Side-chain preferences of a nanobody modelled against a cyanobacterial DUF5678 protein

A lone tryptophan, set in a helix beside a short strand rich in valine, marked the site studied here on a DUF5678 domain-containing protein from Cyanophyceae. The binder was a nanobody, numbered sequentially along its chain rather than by an antibody convention. All structures and effects on binding came from computational prediction, and none was measured in the laboratory.

The target sequence was: MSMSEISVEELAGILEKDNQWLADHYDDLIQKYPGKTVAIENGEVVAVGNDYGDVYRPFLKEKRLVMPLVVEVPHPDDRHDGVLLSFR

The starting nanobody was: QVQLVESGGGLVQPGGSLRLSCAASGITLSDYAVGWYRQAPGKQRELVARSGVLGTTKYADSVKGRFTISRDNDKSTVYLQMNSLKPEDTAVYYCNIKSVPINGLDADESWGQGTQVTVSS

Here is the predicted structure of the unmutated complex.
């Protein structure tokens, strides 16, 4: 796959795969990077920082067709309260 | 200051097994993605196996089902279990570690010196 060409179907597949990986490893992320912001790409953590802008900004300087998935990792205390108590 | 020392290579018959080890010093291995690459004479270095900081593994198609990457963060050691070896697996195998960039800092990447694996009848 050339980095200059990517289809809508390929982009959707990448996003779905990254979201599934995040769901599968969410607790691991909380244990390792509590309260941090992380960038995820192809089943790997590729950057860590204190906020979204610091993590995302270096990738904007790269010539990329696909940006990594950037998420804020909750602190364990916040996650336990929010996740367990907020079933709808 | 990071040092990677590979061991466990050697000569083995087709169908045999070897276990490569890579001792890493001067780092906290749990902060690193780890991997094994190989290079046969006249060919480009290629990824064999990789394990991310959360343990997700990825393998070259040619070794899936035969090779297993693992690590022991407490012993700062990376392993490659190689089973069902074929002559096509003959190469120099290199250990690689790469940190995750933190707060915009550049990743640290280090390579071992390599260990020869020769598969020959």
């Amino acid at each position: 796959m050339s980095m200059s060409e990517i289809s809508v179907e390929e982009l959707a597949g990448i996003l779905e795969k990254d979201n599934q990986w995040l769901a599968d490893h969410y607790d691991d992320l909380i244990q390792k990077y509590p309260g941090k912001t992380v960038a995820i790409e192809n089943g790997e953590v590729v950057a860590v920082g204190n906020d979204y802008g610091d993590v995302y900004r270096p990738f904007l300087k790269e010539k990329r067709l696909v940006m990594p998935l950037v998420v804020e990792v909750p602190h364990p205390d916040d996650r336990h309260d929010g996740v367990l108590l907020s079933f709808r | 200051q990071v040092q990677l020392v590979e061991s466990g290579g050697g000569l083995v018959q087709p169908g045999g097994s070897l276990r490569l080890s890579c001792a890493a010093s001067g780092i906290t291995l749990s902060d690193y993605a780890v991997g094994w690459y190989r290079q046969a004479p006249g060919k480009q270095r290629e990824l064999v196996a990789r394990s991310g900081v959360l343990g997700t593994t990825k393998y070259a198609d040619s070794v899936k089902g035969r090779f297993t990457i693992s690590r022991d963060n407490d012993k700062s050691t990376v392993y490659l279990q190689m089973n069902s070896l074929k002559p096509e697996d003959t190469a120099v195998y290199y250990c690689n570690i790469k940190s995750v960039p933190i707060n915009g800092l550049d990743a640290d990447e280090s390579w071992g010196q390599g260990t020869q694996v020769t598969v020959s009848s």

In the starting model, the binder's CDR1 met target Lys32, its CDR2 lay against the Trp21 helix and Glu44, and its CDR3 ran along the strand from Val45 to Val48. Each step mutated the parent, the best design up to that point, and was compared with it.

Arginine in place of Asp31, in the binder's CDR1, was predicted to reduce affinity sharply. The aspartate had formed a salt bridge with target Lys32, whereas the variant could not be placed with confidence. Turning an attraction into a likely repulsion was a plausible cause, and the parent was kept.

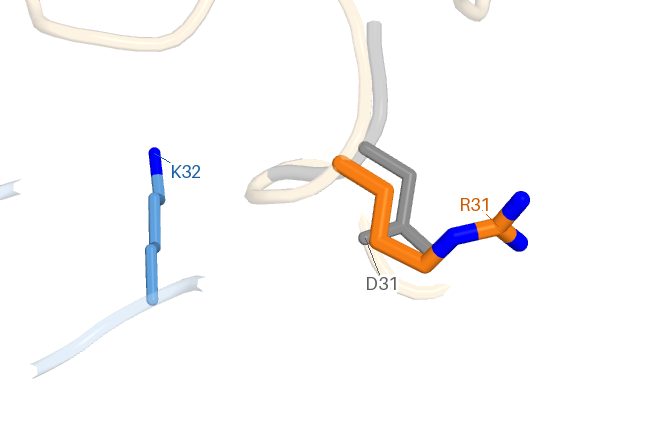
Arginine (orange) in place of binder Asp31 (gray), with target Lys32 (blue). Here and below, any dashes link polar atoms that lie close in one sampled model; the discussion ignores those that don't recur across predictions.

The binder was next given alanine in place of Asp31 and valine in place of Leu54, in CDR2. Its predicted grip loosened, and the pair was discarded. Alanine could not form the salt bridge, and valine was shorter than the leucine that had nestled among target Trp21, His25, Asp28, Leu29, Lys32 and Val45. The pose was uncertain, and neither mutation could be blamed alone.

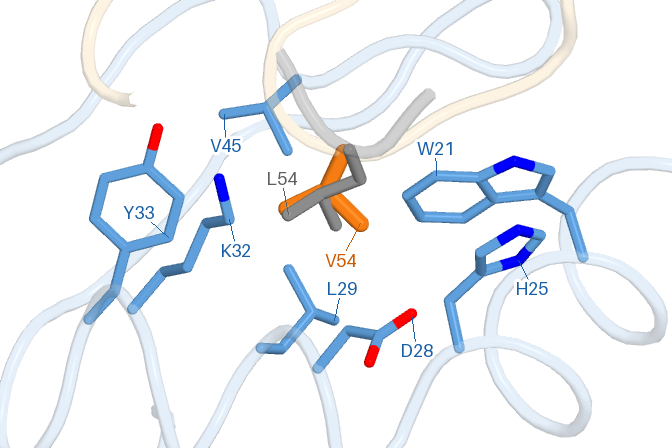
Valine in place of binder Leu54, with target residues including Trp21, Leu29 and Val45.

With glutamate in place of Arg50, in CDR2, predicted affinity went down. Arginine had rested against target Glu44 and formed a salt bridge with it; glutamate brought a like charge close instead, which probably explained the loss. Binder Val100 also left target Val45. The arginine stayed.

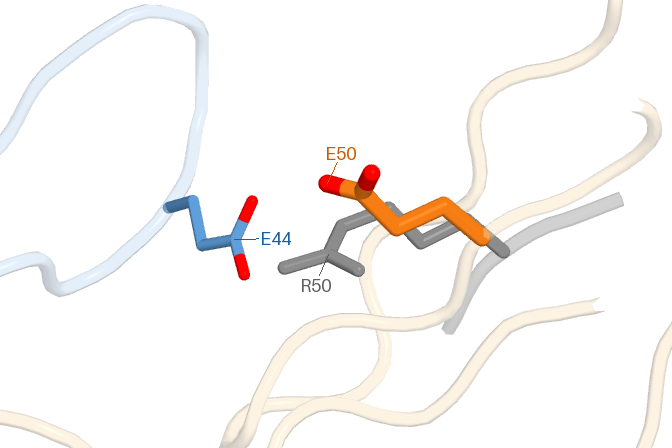
Glutamate in place of binder Arg50, with target Glu44.

Asparagine in place of Ala33, in CDR1, came next, and computed affinity improved. Alanine had only grazed target Glu44, but asparagine lay against it and hydrogen-bonded to the backbone of Val45, suggesting that the strand edge suited a small amide. Binder Val53 gained contact with target Tyr33, while Thr56 lost its hydrogen bond to target Trp21. This design became the parent.

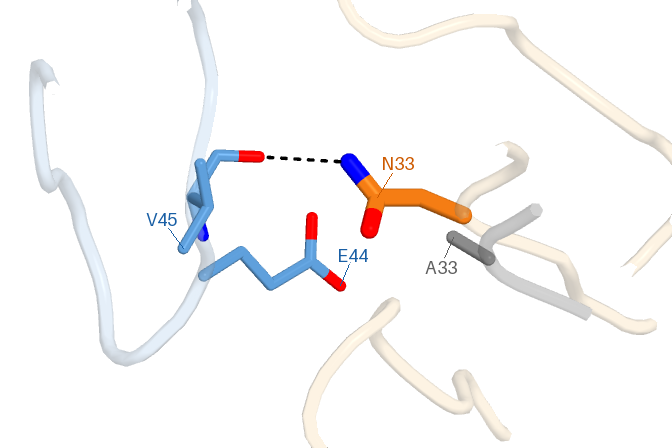
Asparagine in place of binder Ala33, with target Glu44 and Val45.

Leucine in place of Val53, in CDR2, was predicted to reduce affinity greatly. Valine had fitted against target Lys32, Tyr33 and Val45; leucine kept only the Val45 packing and made a backbone hydrogen bond to Lys32. Binder Asn33 also lost its contacts, so the longer side chain may have displaced its neighbours. Valine was retained.

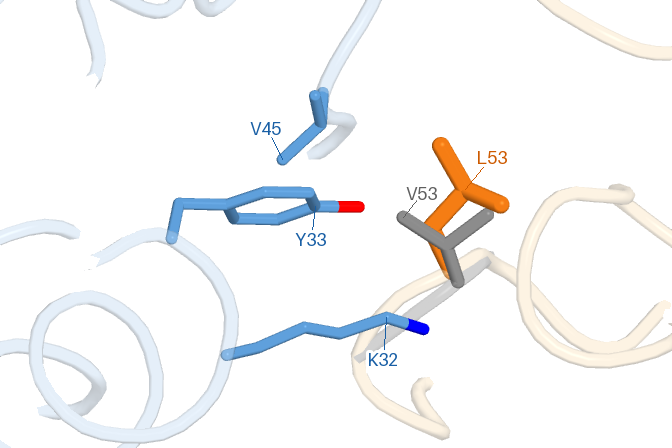
Leucine in place of binder Val53, with target Lys32, Tyr33 and Val45.

Histidine was then put in place of the binder's Leu54, and the modelled grip became much looser. Leucine had filled the patch around target Trp21, Leu29 and Val45, while histidine yielded no reliable pose. A flat, polar ring probably matched this largely hydrophobic surface poorly, and the parent stood.

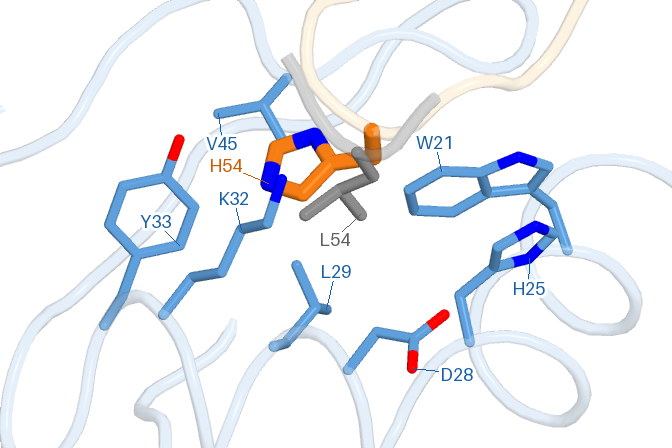
Histidine in place of binder Leu54, with target residues including Trp21, Leu29 and Val45.

With leucine in place of Gly104, in CDR3, predicted affinity held steady. Glycine had made a backbone hydrogen bond with target Asp54; leucine instead leaned on Asp54 and Pro58. The exchange appeared roughly even and was not adopted.

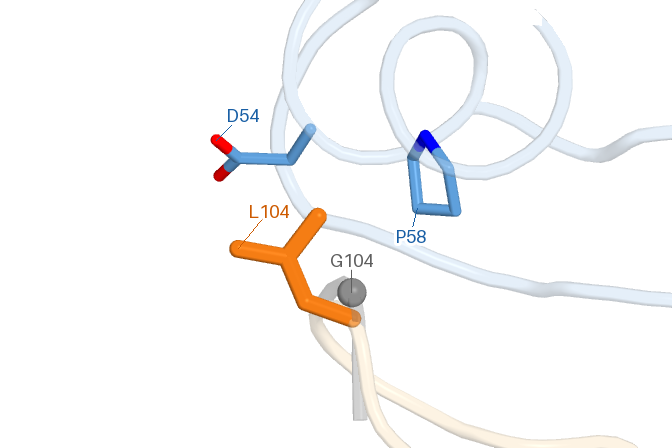
Leucine in place of binder Gly104, with target Asp54 and Pro58.

The next step placed asparagine where the binder had Arg50, and computed affinity worsened greatly. The short, neutral amide scarcely reached target Glu44 and could form no salt bridge. Both replacements thus pointed to a need for a long, positive side chain, and arginine remained. The contacts did not explain why asparagine cost more than glutamate had in the earlier parent.

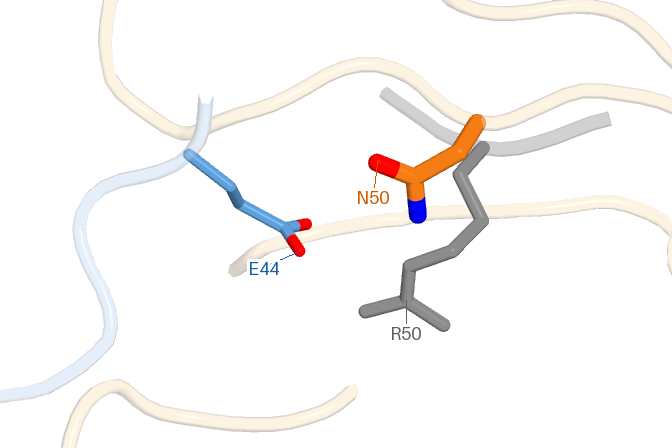
Asparagine in place of binder Arg50, with target Glu44.

Glycine in place of Leu105, in CDR3, was predicted to enhance affinity. Neither residue touched the target consistently, and the only contact change was that binder Val53 stopped packing against target Lys32. The contacts therefore offered no explanation, although glycine may have let the loop settle more easily. The mutation was carried forward.

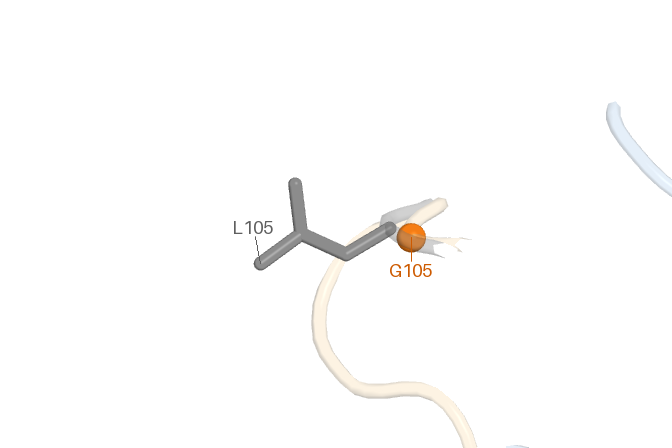
Glycine in place of binder Leu105, with no target residue near enough to be drawn.

The binder then received threonine in place of Ile102, also in CDR3, which left its predicted grip about as it was. Both residues merely brushed target Val48, so a hydrophobic side chain seemed unnecessary here. Binder Val53 regained target Lys32, but the parent was not replaced.

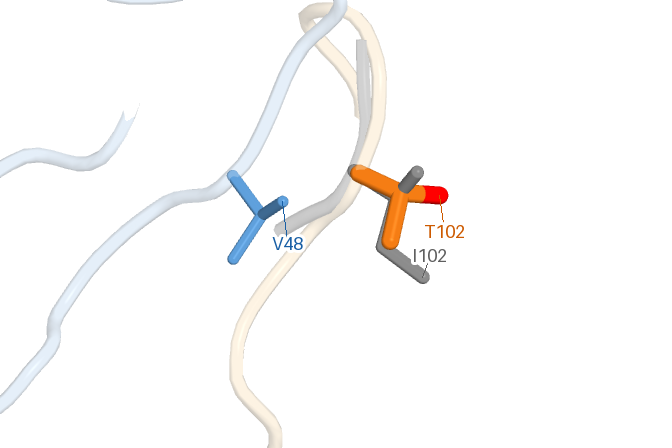
Threonine in place of binder Ile102, with target Val48.

With alanine back in place of the binder's Asn33, predicted affinity fell. The packing against target Glu44 and the hydrogen bond to the Val45 backbone both disappeared, and binder Gly104 lost its bond to target Asp54. The reversal supported the value of the amide in a second background, and asparagine was kept.

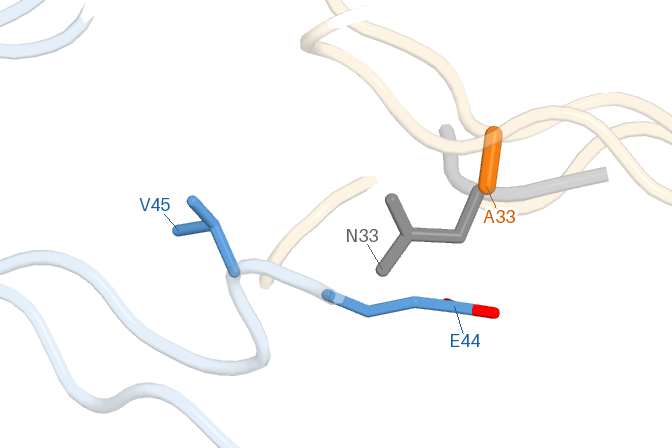
Alanine in place of binder Asn33, with target Glu44 and Val45.

Leucine in place of Pro101 and serine in place of Ile102 were introduced together in CDR3, and computed affinity improved. Proline had lain on target Ala47 and bonded to the Val48 backbone; leucine packed against Val48, and serine made no lasting contact. Backbone bonding to Val48 passed from binder residues 101 and 103 to Val100, while binder Ser30 and Asp31 gained hydrogen bonds to target Lys32 and Tyr33, respectively. The loop apparently sat differently on the strand, though neither mutation could be credited alone. Both entered the parent.

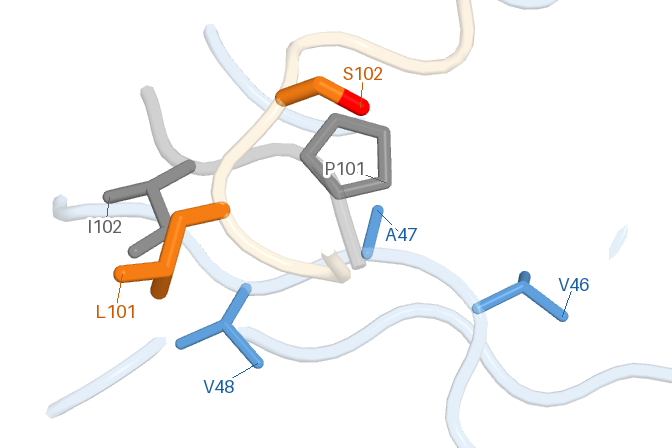
Leucine and serine in place of binder Pro101 and Ile102, with target Val46, Ala47 and Val48.

Aspartate in place of Asn103, in CDR3, was predicted to preserve affinity. Asparagine had skimmed target Asp54 and Pro58, and aspartate skimmed Asp54 and Arg57, perhaps too lightly for charge to matter. Binder Ser102 gained a backbone bond to target Val48 as Leu101 lost its packing there. The parent was unchanged.

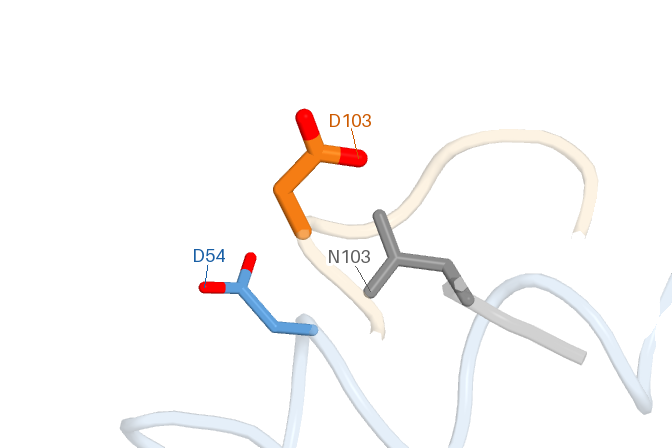
Aspartate in place of binder Asn103, with target Asp54 and the old binder laid onto the new pose.

Methionine was then put in place of the binder's Asp31, and the modelled grip loosened markedly. It packed against target Tyr33 and Val48 but gave up the hydrogen bond to Tyr33, and binder Ser30 lost its bonds to target Lys32. Like the earlier replacements, it suggested that this position suited a small acidic group, and aspartate stayed.

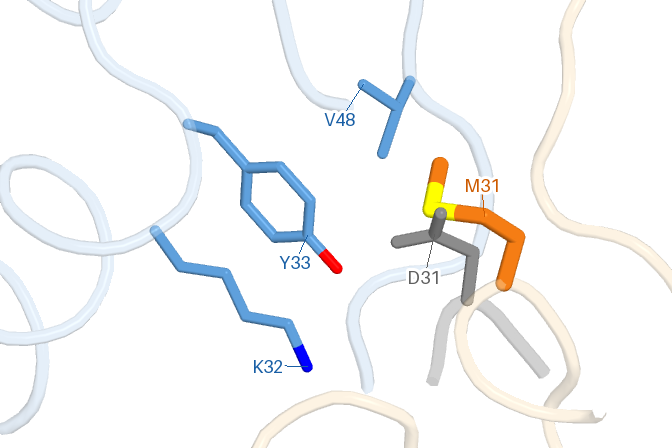
Methionine in place of binder Asp31, with target Lys32, Tyr33 and Val48.

With isoleucine in place of the binder's Leu101, predicted affinity barely moved. Isoleucine touched target Val48 only faintly where leucine had packed against it, implying that this contact contributed little. Leucine was retained.

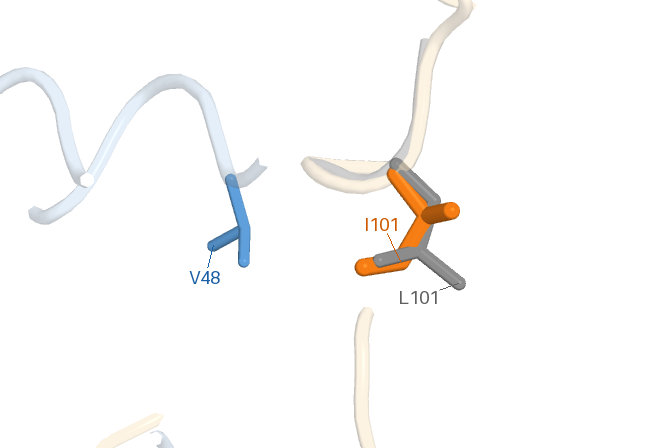
Isoleucine in place of binder Leu101, with target Val48.

Lysine in place of Leu54 was paired with leucine in place of Val100, in CDR3, and computed affinity worsened greatly. Binder Leu54 had occupied the patch beside target Trp21, and Val100 had lain along target Val45 to Val48; the variant had no dependable pose. A charge in the patch, extra bulk on the strand, or both could have been responsible. Neither mutation was kept.

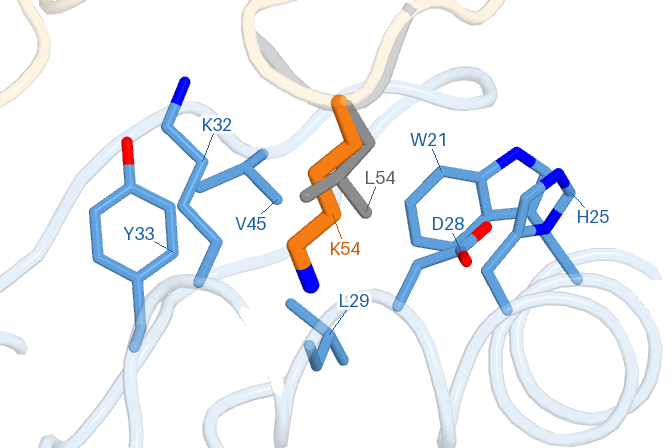
Lysine in place of binder Leu54, laid onto the earlier design's pose, with target residues including Trp21, Leu29 and Val45.

The best design overall carried asparagine in place of Ala33, leucine in place of Pro101, serine in place of Ile102 and glycine in place of Leu105. It was predicted to bind far better than the starting nanobody, with a confidently modelled interface.

Its sequence was: QVQLVESGGGLVQPGGSLRLSCAASGITLSDYNVGWYRQAPGKQRELVARSGVLGTTKYADSVKGRFTISRDNDKSTVYLQMNSLKPEDTAVYYCNIKSVLSNGGDADESWGQGTQVTVSS

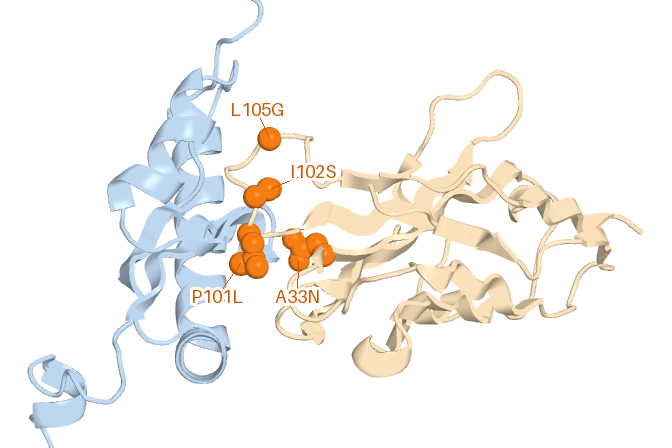
The final complex, with the target pale blue, the binder pale orange and the side chains that differ from the start as orange spheres.

The predictions favored a binder with closely fitted aliphatic residues flanked by specific polar ones. In CDR2, they favored leucine at position 54 for the patch around target Trp21 and Leu29, valine at 53 against Tyr33 and Val45, and arginine at 50 opposite Glu44. In CDR1, they favored aspartate at 31 near target Lys32 and Tyr33, and asparagine at 33 for the Val45 backbone. Binder Val100 carried the contact along the strand, although it was never varied alone. Positions 101 to 104 tolerated the substitutions tried, and glycine was preferred to leucine at 105. The changes to avoid were removing the charge at 31 or 50, lengthening the side chain at 53, trimming it at 33 and introducing a polar one at 54.